The target was a leucine rich repeat variant from Micrococcales.

Target sequence: MADLAEYADSQLLEDPRTVPLVLRAAESSDDAEVLDNLARCGVTSEVLRKIAHNPAAAEHPLEHLIDLDQRWMTYPVTRRTDLTAEFIDRIARRLTDRTAIFHASSAPRASDETLRYLAGHPSAPPATAEQVAERLGATTMTAA

Starting minibinder sequence: SMTRAERKALKARLAAETRDALPRLQRKAGGRPTAEQRQAIIYLKFLIEISGDPKEEPPEENLRFWAARLARIRAGI

Co-folded model of the target and the binder:
């Protein structure tokens, strides 16, 4: 049997009648494998952003989104509060793009260790250090 | 959908509005900015830095996100 998934993915992207169905699936599907498959079929950044905001998008699809477009996917992915600090740290350490690095430094679940890593990153924009100092200052004041 | 020329024009407008908003927000915040005001100031500083880079070509969806967040910040000024 031919790879029907490959044919379906190609048809989904080229047929204007299926574009709303793809967007609805990215937004509303509760199946992480469906979301991962959508991310892999060359969809638009609008679809990718909807996948990033979908709570059913577990760590595997989210890592794939970062690999596809870290500059624009890091913000929606790392803003999620349902991710572990360990996952956020894993994402942060793979970043090379200055926009992605700044956005990861805003991640609610980023640990202090992850924030210090981002502030020290050679590609980090200056605002990253300001953000990390603000966040660590709040934590340090509490601890003292 | 937006053309590349339209995205560049929108980016330039948002950058100008961001450069205008930052000093107004700083004046509004004064010497005792709230945590929300401090975060907005940091975000606007970041946006100013990247908006001057012609290699930064944000997709239409990201420009719309920028515009919406900037409008929220400006409404609080």
């Amino acid at each position: 049997m031919a790879d029907l998934a490959e044919y379906a993915d190609s048809q989904l992207l080229e047929d204007p009648r299926t574009v709303p169905l793809v967007l609805r699936a990215a937004e509303s599907s509760d199946d992480a494998e469906v979301l991962d498959n959508l991310a892999r079929c060359g969809v638009t950044s609008e679809v990718l952003r909807k996948i990033a905001h979908n709570p059913a998008a577990a760590e595997h699809p989210l890592e794939h989104l970062i690999d596809l477009d870290q500059r624009w996917m890091t913000y929606p992915v790392t803003r999620r509060t349902d991710l572990t600090a360990e996952f956020i740290d894993r994402i942060a350490r793979r970043l090379t793009d200055r926009t992605a690095i700044f956005h990861a430094s805003s991640a609610p679940r980023a640990s202090d260790e992850t924030l210090r890593y981002l502030a020290g990153h050679p590609s980090a924009p200056p605002a990253t250090a300001e953000q990390v100092a603000e966040r660590l200052g709040a934590t340090t004041m509490t601890a003292a | 959908s937006m053309t590349r020329a339209e995205r560049k024009a929108l980016k330039a407008r948002l950058a100008a509005e961001t450069r205008d908003a930052l000093p107004r927000l700083q004046r509004k915040a004064g010497g005792r900015p709230t945590a929300e005001q401090r975060q907005a100031i940091i975000y606007l500083k970041f946006l100013i830095e990247i908006s001057g880079d012609p290699k930064e070509e944000p997709p239409e969806e990201n420009l719309r996100f920028w515009a919406a967040r900037l409008a929220r910040i400006r409404a609080g000024i």

Nothing was measured in a lab: every structure and every outcome here was a computer prediction.

## Trial 1: R38I

Arg38, on the binder's second helix, lay against the target's Glu134 and formed a salt bridge with it. Should R38I be adopted, the prediction said, the target would be held far more weakly.

The variant could not be placed reliably on the target. Isoleucine has neither the charge nor the reach of arginine, so the loss of the salt bridge was the likely cause. The starting design remained the baseline.

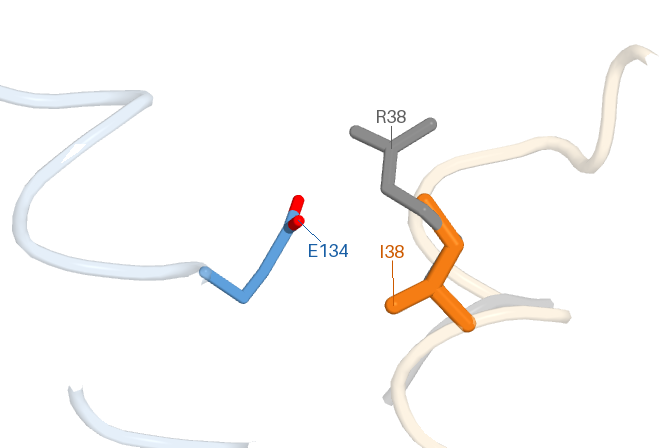
R38I beside the target's Glu134, with the old side chain in gray, the new one in orange and the target residue in blue. Dashes in these pictures mark polar contacts in a single prediction; the text counts only contacts that most of the models share.

## Trial 2: Q39Y+E49V

Both substitutions fell on helix 2, where Gln39 grazed the target's Gln131 and Glu134, and Glu49 rested on its Pro125 and Pro126. What Q39Y+E49V did to predicted binding was weaken it sharply.

No trustworthy complex emerged. Tyrosine may have crowded the interface, or valine may have been too short to cover the prolines, but the two effects could not be separated.

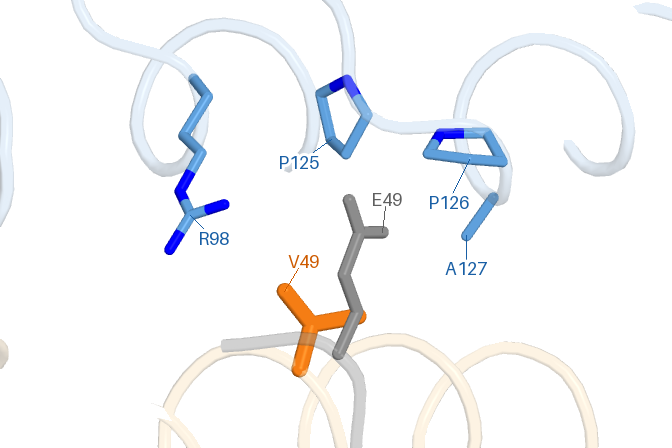
E49V laid onto the baseline's pose, with the target's Arg98, Pro125, Pro126 and Ala127.

## Trial 3: F65R

Phe65, on the binder's third helix, leaned on the target's Tyr75. Introduced into the binder, F65R gave a predicted affinity that was improved, and the variant became the baseline.

Arg65 still lay against Tyr75. Arginine can rest its flat, charged tip on an aromatic ring while tolerating water better than phenylalanine, which may have helped. The contacts alone did not explain the gain.

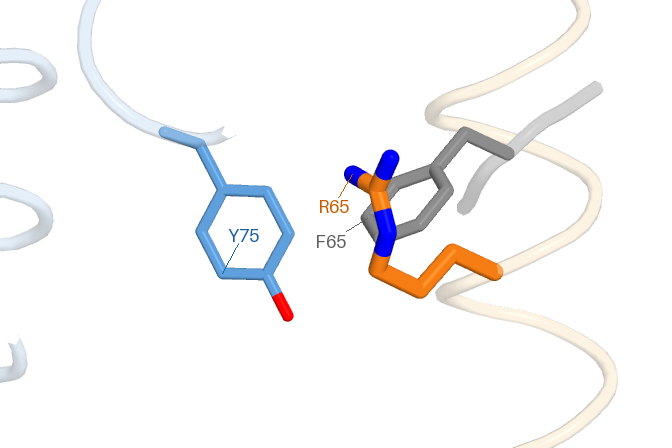
F65R next to the target's Tyr75.

## Trial 4: E49Q

This substitution swapped acid for amide at Glu49, the helix 2 residue covering the target's Pro125 and Pro126. On this prediction, E49Q would make binding stronger, so it joined F65R in the baseline.

Gln49 kept both proline contacts and added a hydrogen bond to the backbone of the target's Ala127. Elsewhere, the binder's Lys45 settled back against the target's Glu130, and the binder's Arg69 gained a hydrogen bond to the target's Tyr75. Glutamine is about the size of glutamate but is neutral and can donate hydrogen bonds, which probably suited this uncharged patch.

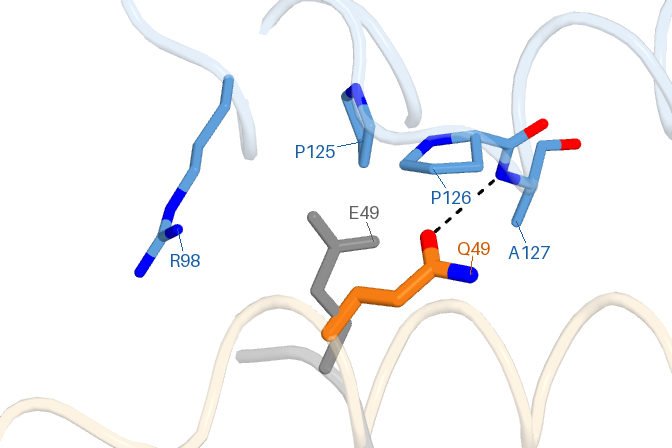
E49Q among the target's Arg98, Pro125, Pro126 and Ala127.

## Trial 5: F46K

Let's talk about F46K. It replaced Phe46 of helix 2, whose ring nestled among the target's Thr99, Phe102, His103 and Pro125. It badly hurt predicted binding to the target.

The binder no longer had a convincing bound position. Lysine probably cost it twice, by removing the ring and by bringing a charge into a largely nonpolar site.

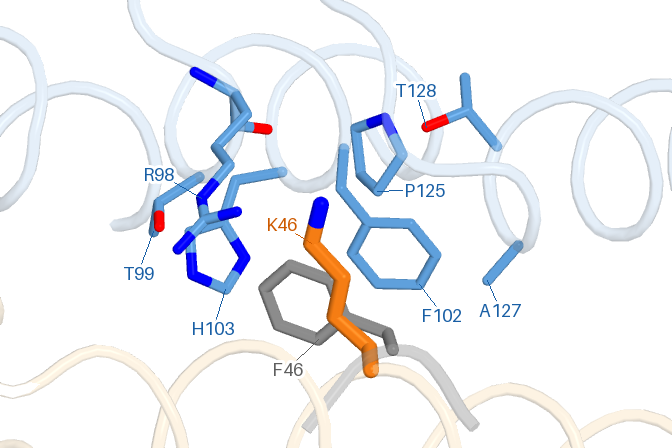
F46K overlaid on the baseline's pose, with target residues including Thr99, Phe102, His103 and Pro125.

## Trial 6: A15L+N62V

Ala15, on helix 1, had no consistent contact with the target, while Asn62, on helix 3, touched the target's Trp72. Should A15L+N62V be adopted, the target was expected to be held more tightly. Both substitutions were carried forward, alongside F65R and E49Q.

Val62 stayed on Trp72, and Leu15 still made no regular contact. The binder's Ile50 came to rest on the target's Pro125, while its Arg69 lost the hydrogen bond to the target's Tyr75. Valine may have offered tryptophan a better nonpolar partner, and leucine may have steadied the binder's fold, but neither was tested alone.

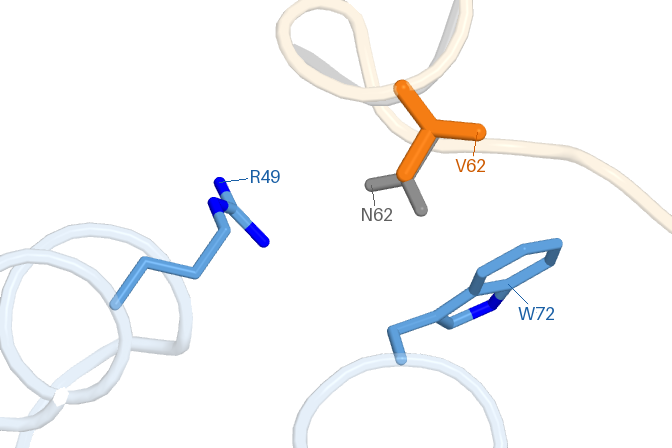
N62V with the target's Arg49 and Trp72.

## Trial 7: K45R+F46L

Two neighbors on helix 2 changed together: Lys45, which formed a salt bridge with the target's Glu130, and Phe46, which touched its Thr99, Phe102, His103 and Pro125. What K45R+F46L did to modelled binding was weaken it greatly.

The complex was too uncertain to show new contacts. Since arginine preserved the positive charge, the missing ring was the likelier cause, though this pair alone could not establish that.

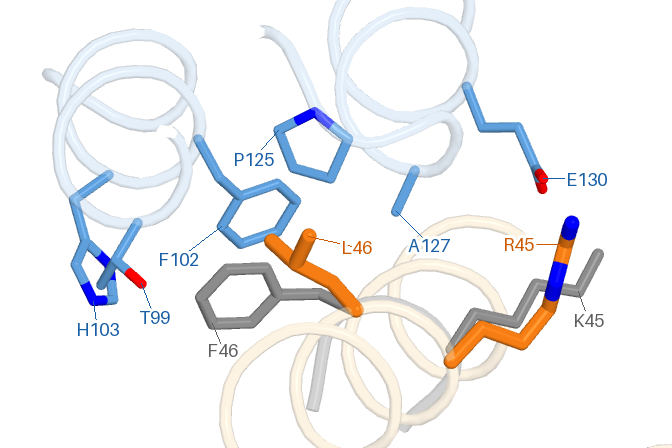
K45R+F46L laid onto the baseline's pose, near the target's Thr99, Phe102, His103, Pro125 and Glu130.

## Trial 8: F46P+R65W

Here proline replaced the binder's Phe46, in the site around the target's Phe102, and tryptophan replaced the binder's Arg65, on the target's Tyr75. Introduced together, F46P+R65W gave a computed affinity that was severely compromised.

No dependable binding mode was found. Proline removes the aromatic ring and tends to disrupt a helix, so it could plausibly have accounted for the drop. The effect of R65W itself remained unknown.

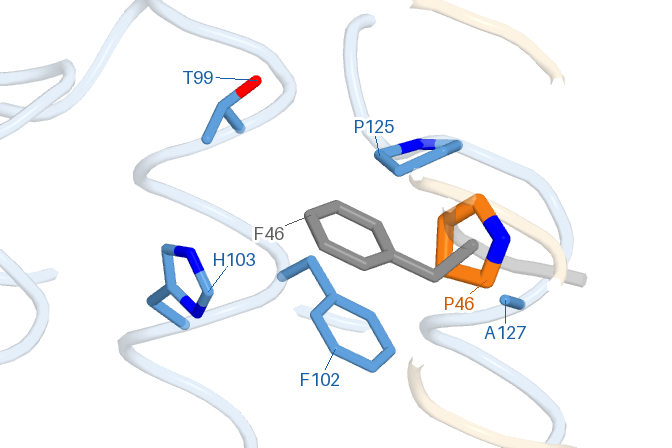
F46P superimposed on the baseline's pose, with the target's Thr99, Phe102, His103, Pro125 and Ala127.

## Trial 9: F46D

This trial put aspartate where the binder's Phe46 met the target's Thr99, Phe102, His103 and Pro125. On this prediction, F46D would make binding far weaker.

The binder's placement was again uncertain. A short, charged side chain probably could not fill the ring's space, and shielding it from water would have been costly.

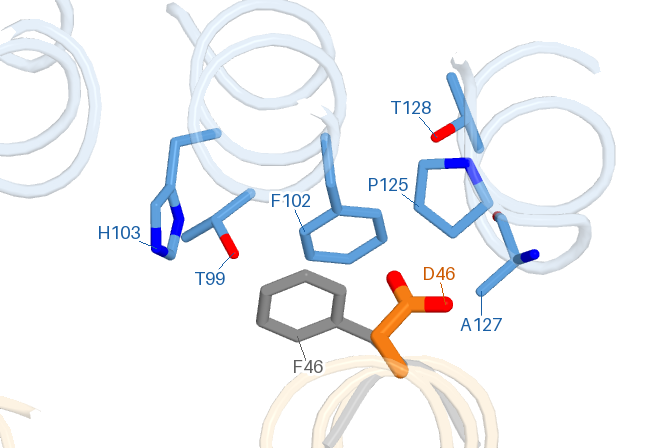
F46D laid onto the baseline's pose, with target residues including Thr99, Phe102, His103 and Pro125.

## Trial 10: F46Y+E56D

Now let's talk about F46Y+E56D. It added a hydroxyl to the binder's ring beside the target's Phe102 and His103, and shortened Glu56, a binder loop residue touching the target's Trp72. It left predicted binding about the same, and the baseline was kept.

Tyr46 retained the contacts with Thr99, Phe102 and His103 and formed a hydrogen bond to His103, but no longer touched the target's Pro125. Asp56 stayed on Trp72 and made a salt bridge with the target's Arg71, while the binder's Ile50 lost a backbone hydrogen bond to the target's Arg98. Gains and losses may have cancelled. Tyrosine's fit suggested that the site favored an aromatic ring, although E56D could have masked a cost.

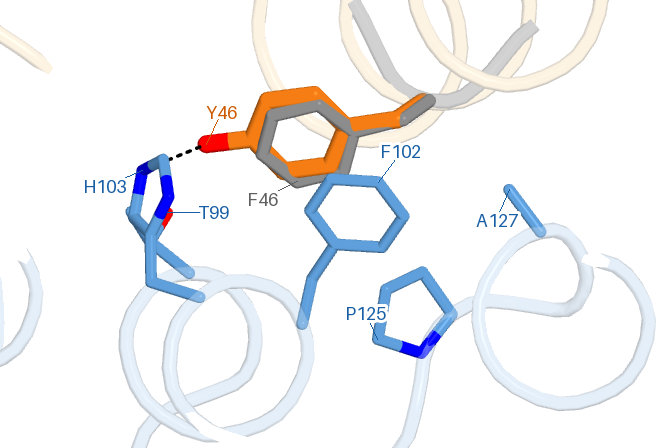
F46Y among the target's Thr99, Phe102, His103, Pro125 and Ala127.

## Trial 11: A35Q

Ala35, on helix 2, only brushed the target's Glu134. Should A35Q be adopted, the target was predicted to be held about equally tightly, so the baseline did not change.

Gln35 made the same glancing contact. The position probably lay too near the rim of the interface for the extra length to matter.

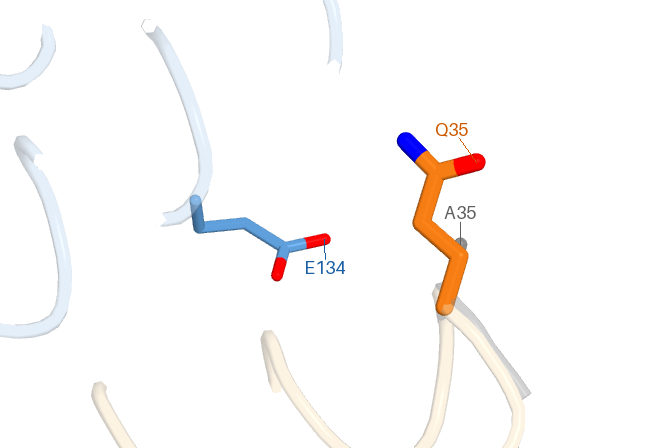
A35Q near the target's Glu134.

## Trial 12: E61A

Glu61, on the binder's helix 3, lay against the target's Arg49 and formed a salt bridge with it. What E61A did to predicted binding was leave it much as it was, and the baseline kept Glu61.

Ala61 still touched that arginine, without the salt bridge. The charge pair apparently added little, perhaps because water competed for both partners.

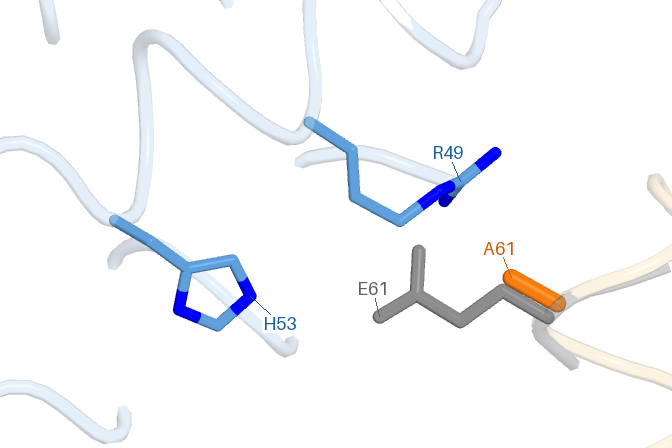
E61A with the target's Arg49 and His53.

## Trial 13: Q49W

The binder's Gln49 covered the target's Pro125, Pro126 and Ala127, with a hydrogen bond to the Ala127 backbone and a backbone hydrogen bond to the target's Arg98. Introduced into the binder, Q49W gave a predicted affinity that was compromised, and it was not kept.

Trp49 touched Arg98 and both prolines but made neither hydrogen bond. The binder's Phe46 lost contact with the target's His103, and its Ile50 lost both the Pro125 contact and a backbone hydrogen bond to Arg98. A new salt bridge from the binder's Asp53 to Arg98 did not compensate. The bulky ring seemed to have displaced its neighbors.

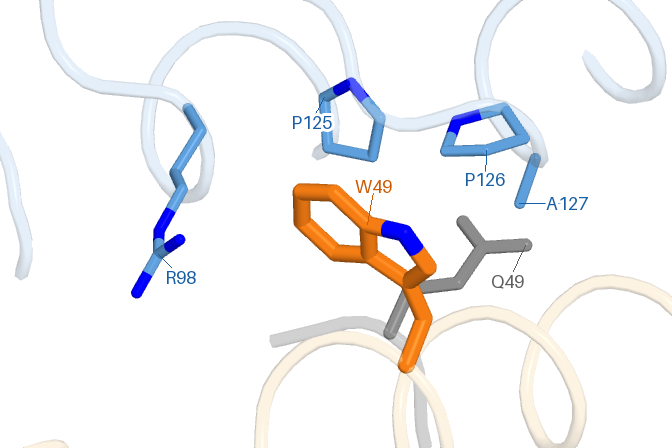
Q49W beside the target's Arg98, Pro125, Pro126 and Ala127.

## Trial 14: F46L

With no other change, leucine replaced the binder's Phe46, which sat against the target's Thr99, Phe102, His103 and Pro125. On this prediction, F46L would make binding much weaker.

No reliable complex was obtained. Being nonpolar was evidently not enough, and the site probably needed the broad, flat face of a ring. F46L alone was thus sufficient to produce a drop like that in trial 7, leaving the effect of K45R unresolved.

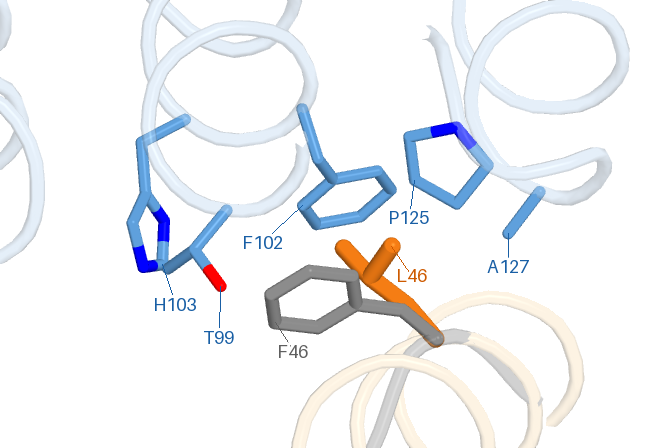
F46L overlaid on the baseline's pose, with the target's Thr99, Phe102, His103, Pro125 and Ala127.

## Trial 15: F46L+E56R

Let's turn to F46L+E56R. It paired the same leucine, facing the target's Phe102, with a charge reversal at Glu56, the binder loop residue on the target's Trp72. It hurt predicted binding severely.

The bound arrangement was too uncertain to interpret. Arg56 did not make up for the missing ring, and any effect of its own was hidden.

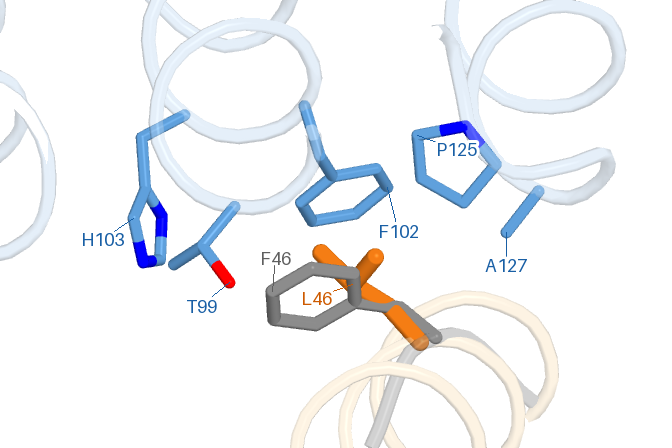
F46L from F46L+E56R, laid onto the baseline's pose beside the target's Thr99, Phe102, His103, Pro125 and Ala127.

## Trial 16: F46L+E61L

Leucines replaced both the binder's Phe46, beside the target's Phe102, and its Glu61, the salt bridge partner of the target's Arg49. Should F46L+E61L be adopted, the target was expected to be held far more weakly, so the baseline stood.

This variant also lacked a credible bound position. Extra nonpolar surface on helix 3 apparently could not replace the ring on helix 2.

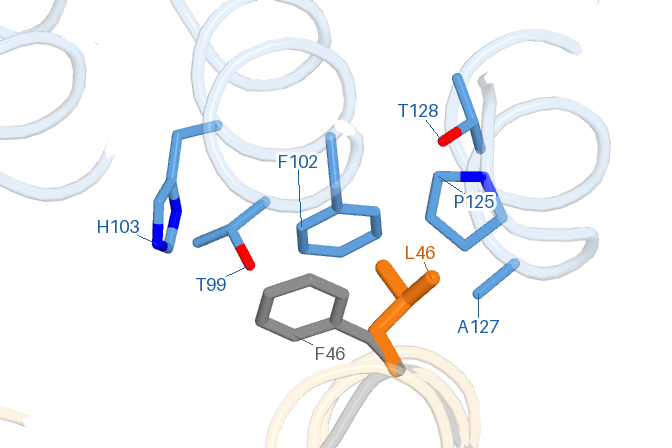
F46L from F46L+E61L, laid onto the baseline's pose beside the target's Thr99, Phe102, His103, Pro125 and Ala127.

## What the predictions favored

The best design was the baseline set in trial 6, carrying A15L+E49Q+N62V+F65R. Its predicted binding was far better than that of the starting design, and its interface was modelled with confidence.

Final sequence: SMTRAERKALKARLLAETRDALPRLQRKAGGRPTAEQRQAIIYLKFLIQISGDPKEEPPEEVLRRWAARLARIRAGI

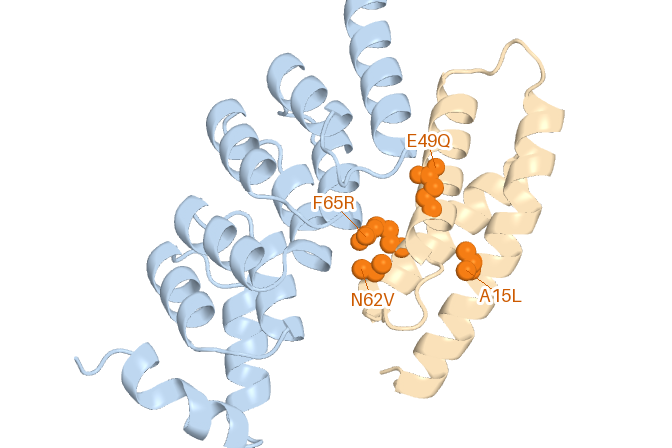
The whole final complex, with the target in pale blue, the binder in pale orange and the side chains of A15L, E49Q, N62V and F65R as orange spheres.

On the binder's helix 2, the predictions favored an aromatic ring at position 46, facing the target's Thr99, Phe102, His103 and Pro125. Phenylalanine served, and tyrosine was tolerated alongside E56D. They also favored arginine at 38, paired with the target's Glu134, and glutamine at 49, bonded to the backbone of the target's Ala127. The binder's Ile42 lay on the target's Phe102 and nearby residues, and its Lys45 paired with the target's Glu130, though neither was varied alone.

A second patch centered on the target's Trp72 and Tyr75. The binder's Glu56, Pro58, Pro59 and Val62 covered the tryptophan, with valine favored only as tested, together with Leu15. Against the tyrosine, arginine was preferred to phenylalanine at binder position 65. The single substitutions at binder positions 35 and 61 mattered little.

The predictions argued against leucine, a charged residue or probably proline at binder position 46, against trading the charge at 38 for isoleucine, and against the bulk of tryptophan at 49. Valine at 49 and tyrosine at 39 were disfavored as a pair.